# Editing a nanobody against a Nocardia NTF2-family protein

A loop phenylalanine, flanked by strands and lying near a pair of arginines, marked the binding site on the target, a nuclear transport factor 2 family protein from Nocardia terpenica. Every structure and every effect on binding described here came from computation, not from experiment.

Target sequence: MNTPLESPFTATLDIKDLLEDYFDVLYFHDLTLFDHVFHPAAVVYTVQDGVVAMRSADEYRQVLQSRRSPSSVRADRDDVILSIELLSPESATARTRVCLFGVFVEEYLTVLLTGGRWTVMTKLYHPCRGVYDPKFAATG

Starting nanobody: QVQLVESGGGLVQVGGSLRLSCVVSGSSFSFYFVGWYRQAPGKRREMVADIAPNGYTDYAGSVKGRFTISRDNAKKTSYLQMNNVKPEDTGVYYCRLDWMISYWGQGTQVTVSS

Residues are numbered sequentially along each chain, not by an antibody scheme. Each step made one edit to the parent, the best design up to that point.

## CDR2 and the edge of CDR1

The first step was Ile51Tyr, in CDR2, where the isoleucine had no lasting contact with the target. Predicted affinity was essentially unchanged, and the parent stayed. The tyrosine made no lasting contact either, although the binder's Tyr103 gained a hydrogen bond to target Gln48.

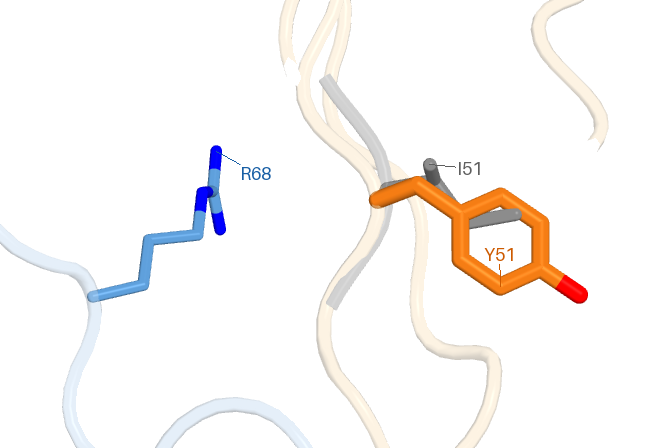
Ile51Tyr near target Arg68, with the old side chain in gray, the new one in orange and target residues in blue. These views use one predicted model apiece and draw its polar contacts as dashes; the description keeps to bonds found in a majority of the models.

Gly26Ser changed a CDR1 glycine that only grazed the target's Asp49. It came out ahead in the prediction and became the parent. The serine formed a hydrogen bond to Asp49, as suits a small hydroxyl beside a carboxylate. That bond apparently outweighed losses elsewhere: the binder's Tyr103 gave up its own bond to Asp49, and its Trp99 left target Gln48 and Pro127.

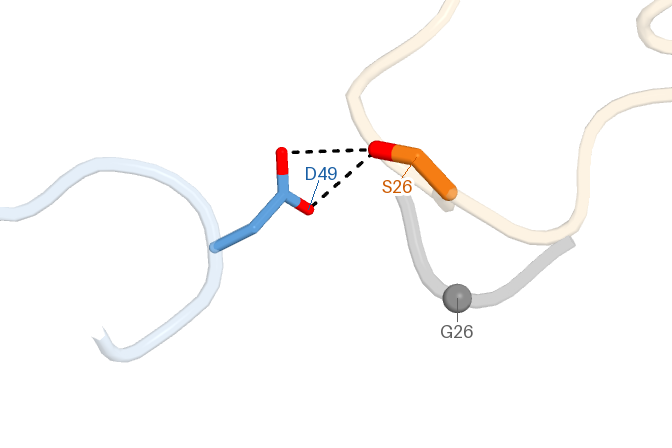
Gly26Ser beside target Asp49, with the old binder laid onto the new pose.

Asn54Lys replaced a CDR2 residue that rested against the target's Phe101 and shared a backbone hydrogen bond with it. The edit was expected to reduce affinity and was dropped. Lysine touched Phe101 and Gly102 of the target, but the backbone bond was gone, which suggested that the loop no longer sat as before.

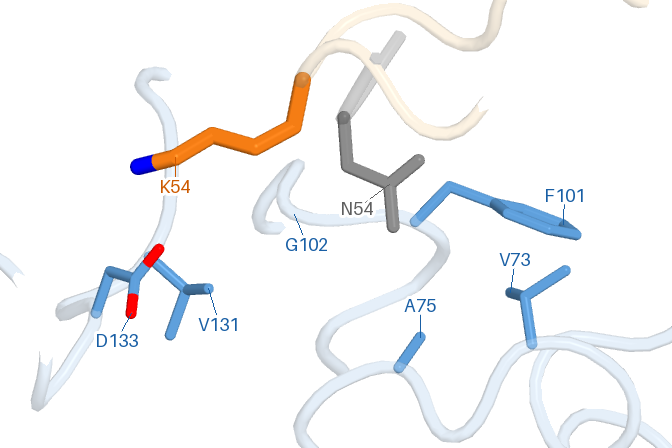
Asn54Lys among target Val73, Ala75, Phe101, Gly102, Val131 and Asp133.

Asn54Phe put a ring in place of the same asparagine beside target Phe101. This design also fell behind in the prediction. The ring lay against the target's Gly102, Val103, Val131 and Tyr132 but left Phe101, backbone bond included. As with lysine, the binder's Phe31 lost touch with target Gly130. The added nonpolar contact seemed a poor trade.

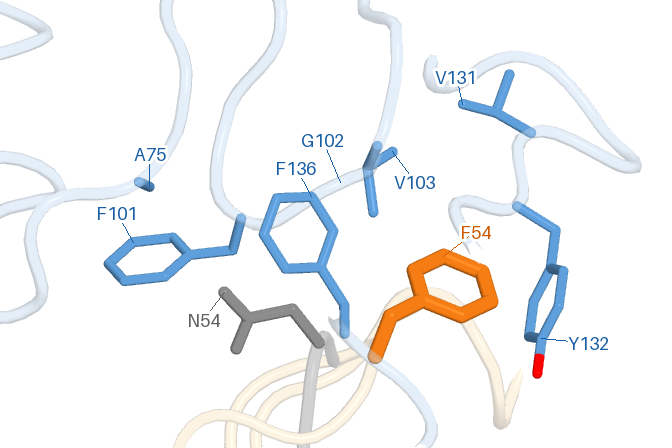
Asn54Phe with target Phe101, Gly102, Val103, Val131, Tyr132 and Phe136.

## CDR2 facing the target's Arg68

Asp58Ser removed a negative charge that made only glancing contact with target Arg68. The prediction was about level, so the parent was kept. Serine settled against Arg68, and a few contacts appeared elsewhere to no net benefit. The aspartate had probably gained little from the nearby positive charge.

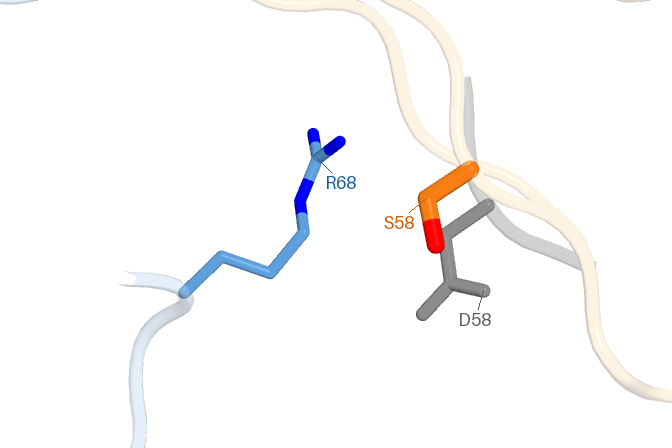
Asp58Ser next to target Arg68.

Asp58Trp placed a large side chain at that same loose contact with Arg68. It was expected to enhance affinity and was carried forward. The tryptophan reached the target's Arg68, Val73 and Phe101, while the binder's Ala52 also met Phe101. An indole can lie along an arginine and cover nonpolar neighbors at once, and that reach likely explained why it did what serine had not.

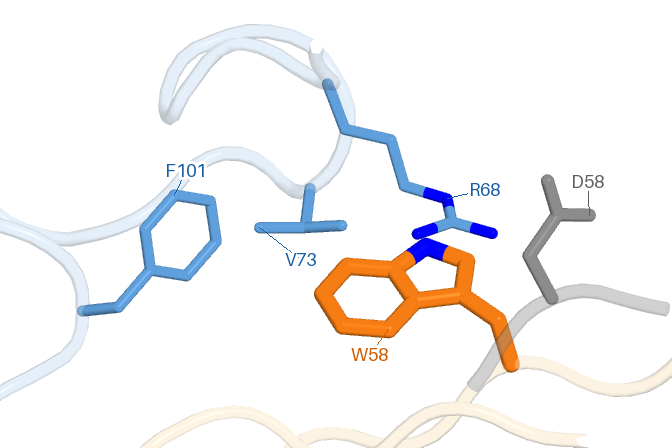
Asp58Trp with target Arg68, Val73 and Phe101.

## CDR3 against the target's strands

Met100Phe altered a CDR3 residue that lay against the target's Ala53, Arg55 and Tyr125, with backbone hydrogen bonds to Gln48 and Arg55. The prediction put it ahead, and it became the parent. Phenylalanine kept all of those contacts and added target Val44, Tyr45, Thr46 and Met54. A broad, rigid ring probably filled this strand surface better than the slender methionine.

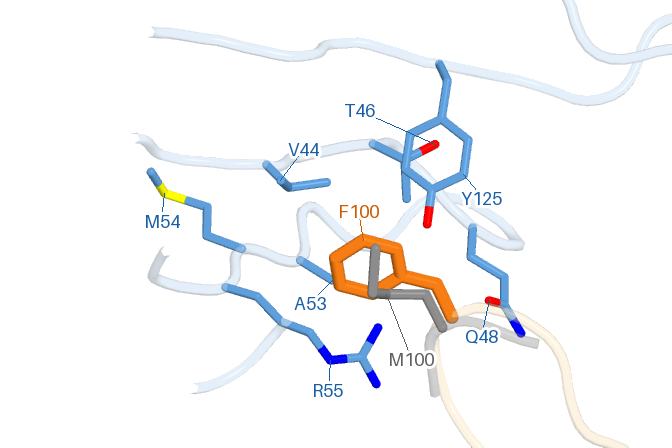
Met100Phe with target Val44, Thr46, Gln48, Ala53, Met54, Arg55 and Tyr125.

Phe100Asp exchanged that ring, spread across the strands, for a short acid. Affinity was expected to fall, and phenylalanine stayed. The aspartate kept the backbone bonds, formed a salt bridge with target Arg55 and hydrogen-bonded to Tyr125, but left most of the patch uncovered. Well-matched polar partners apparently could not replace the buried surface.

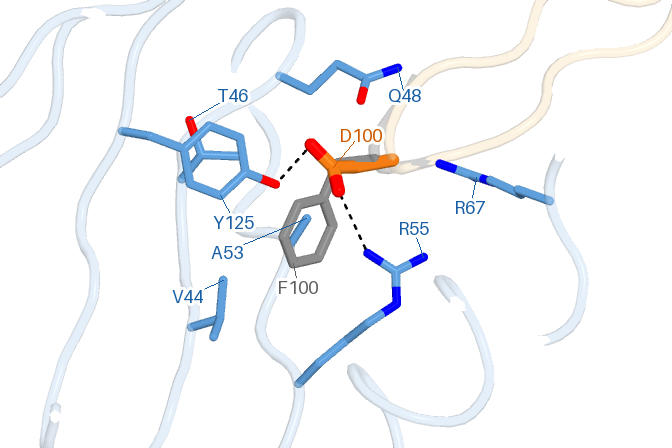
Phe100Asp with target Val44, Thr46, Gln48, Ala53, Arg55, Arg67 and Tyr125.

Phe100Gly removed the side chain from the same patch altogether. It came out behind the parent in the prediction. Only the backbone bond to target Arg55 remained at this position, and the binder's Tyr103 lost its hold on target Gln48. This again pointed to side-chain packing, with extra loop flexibility as a possible further cost.

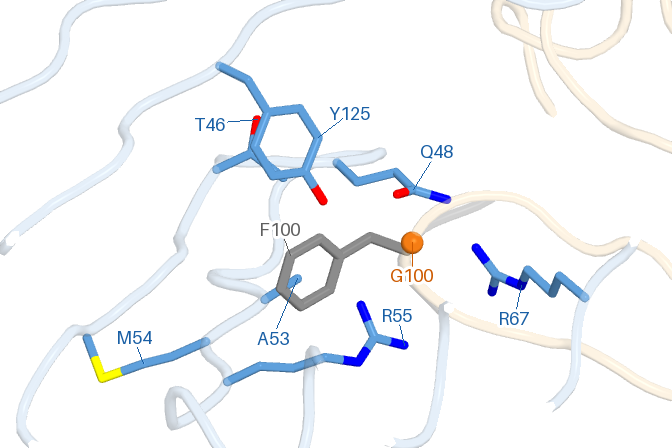
Phe100Gly with target Thr46, Gln48, Ala53, Met54, Arg55, Arg67 and Tyr125.

## CDR1 at the target's Gln48 and Asp49, and the flank of CDR2

Tyr32Lys changed a CDR1 tyrosine that leaned on target Gln48 and hydrogen-bonded to Asp49. The edit was expected to reduce affinity and was set aside. Lysine still touched Gln48 and made a salt bridge with Asp49, but the binder's Tyr103 no longer rested against Gln48. A flexible charged chain may have supported this corner less well than a ring.

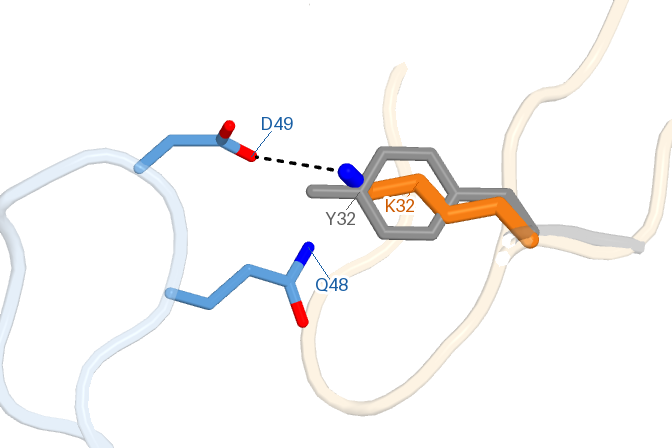
Tyr32Lys beside target Gln48 and Asp49.

Tyr59Met involved a CDR2 residue with no persistent target contact. Predicted binding held about steady, and tyrosine was retained. Methionine did not engage the target either, and the loss of a few neighboring CDR2 contacts had no clear effect.

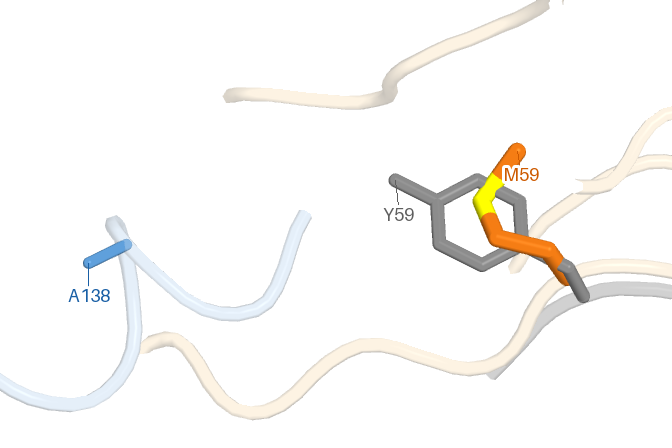
Tyr59Met with target Ala138.

Tyr32Glu returned to the tyrosine touching target Gln48 and Asp49. In the prediction it trailed the parent. Glutamate kept neither interaction and placed a negative charge close to Asp49, while the binder's Tyr103 lost its contacts with Gln48. Repulsion probably added to the cost of removing the ring.

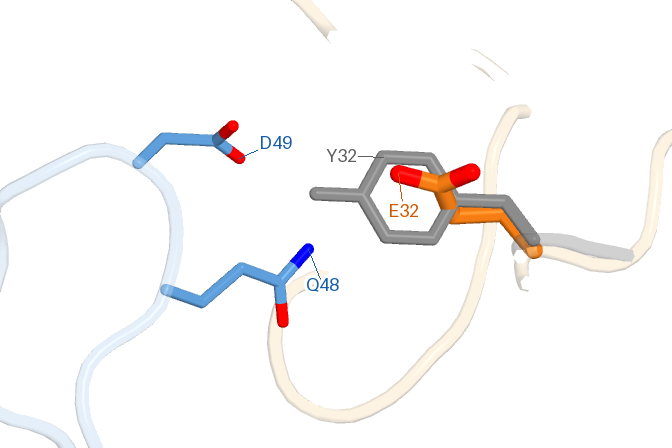
Tyr32Glu beside target Gln48 and Asp49.

Tyr32Arg replaced the same tyrosine, at Gln48 and Asp49, with a long basic side chain. It came out far behind in the prediction. Locally it looked favorable, with packing and a hydrogen bond to target Gln48 and a salt bridge to Asp49. However, the binder's Trp99 lost target Gln48 and Tyr125 while gaining Val103, and the binder's Tyr56 left target Phe101. Disturbed neighbors may have contributed, but the contacts did not fully explain so large a drop.

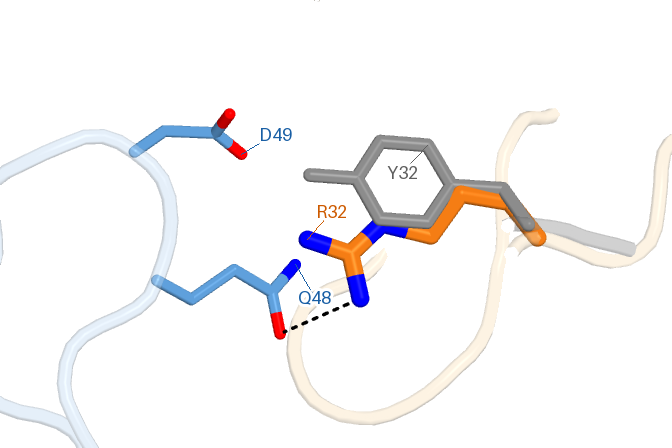
Tyr32Arg beside target Gln48 and Asp49.

## Around the target's Phe101

Asn54Met revisited the asparagine, which in this parent touched target Phe101, Gly102 and Phe136 and had backbone hydrogen bonds with Phe101 and Asp133. The edit was expected to reduce affinity and was not kept. Methionine preserved the packing but lost both bonds, and the binder's Gly55 lost its backbone bond with target Ala137. The binder's Phe31 also left target Arg129 and Gly130. As with lysine and phenylalanine, disrupted backbone pairing was the likely cause.

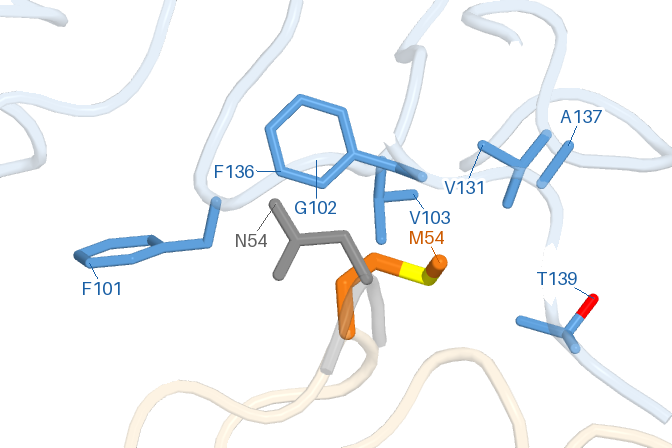
Asn54Met with target Phe101, Gly102, Val103, Val131, Phe136 and Ala137.

Phe33Leu shrank a CDR1 side chain that rested against the target's Phe101. The prediction placed it behind the parent. Leucine made no stable target contact, and the backbone bonds from binder Asn54 to target Asp133 and from binder Gly55 to target Ala137 disappeared. Framework Arg71 also left target Tyr132. The contact between the rings may have helped hold CDR2 in place.

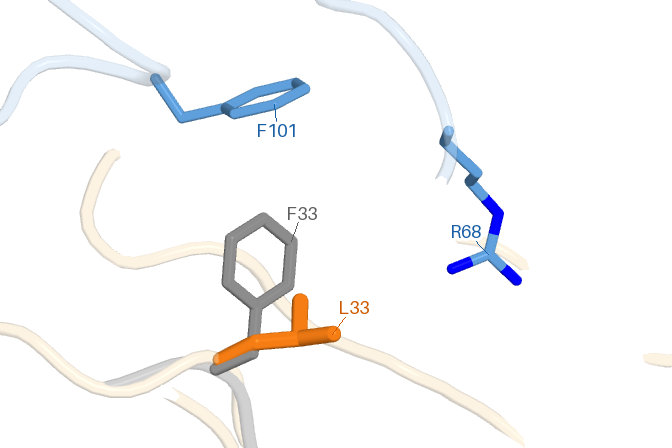
Phe33Leu with target Arg68 and Phe101.

Asn54Gln lengthened the amide that sat against target Phe101, Gly102 and Phe136. It drew roughly level in the prediction, and the parent stood. Glutamine kept that packing and the backbone bonds with Phe101 and Asp133, though the binder's Tyr56 slipped off Phe101. It was the only replacement here to preserve backbone pairing, which plausibly explained why it was tolerated.

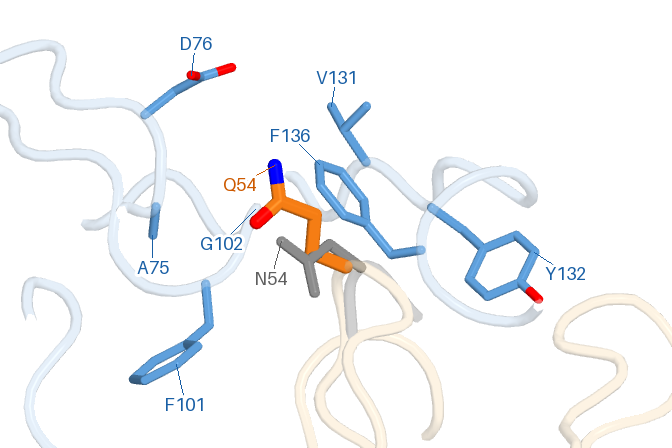
Asn54Gln with target Ala75, Phe101, Gly102, Val131, Tyr132 and Phe136.

## The complex as a whole

The best design was Gly26Ser+Asp58Trp+Met100Phe. It came out far ahead of the starting nanobody in the prediction, and its interface was modelled with confidence.

Final sequence: QVQLVESGGGLVQVGGSLRLSCVVSSSSFSFYFVGWYRQAPGKRREMVADIAPNGYTWYAGSVKGRFTISRDNAKKTSYLQMNNVKPEDTGVYYCRLDWFISYWGQGTQVTVSS

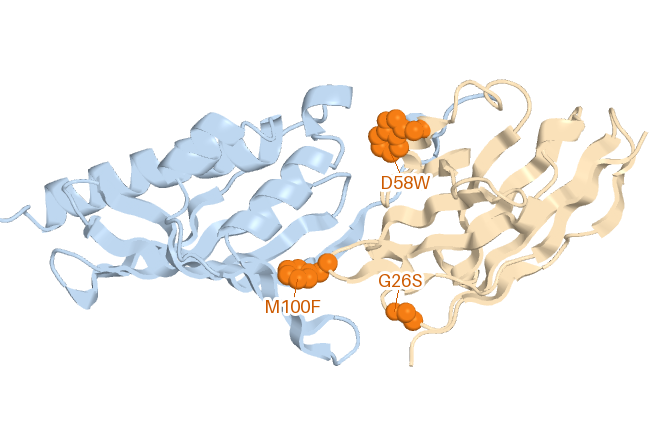
The whole final complex, with the target in pale blue, the binder in pale orange and the side chains that differ from the start as orange spheres.

## What the target wanted

The predictions favored aromatic side chains on the target's broad patches: phenylalanine at binder position 100, covering the strands from Val44 to Tyr125, and tryptophan at 58, spanning Arg68, Val73 and Phe101. Around that target phenylalanine, they favored keeping the binder's Phe33 and an amide at 54, asparagine or glutamine, with its backbone pairing intact.

At the target's Gln48 and Asp49, they favored neutral hydrogen-bond donors, serine at binder position 26 and tyrosine at 32. The binder's Phe31 and Trp99 also carried the modelled interface, as did salt bridges from its Asp50 and Asp98 to target Arg68 and Arg67, although none of these was edited. Binder positions 51 and 59 offered nothing with the edits tried.

The predictions weighed against a charge of either sign at 32, a small or acidic residue at 100, leucine at 33, and lysine, phenylalanine or methionine at 54. Wherever an aromatic ring was traded for a new salt bridge, predicted affinity fell.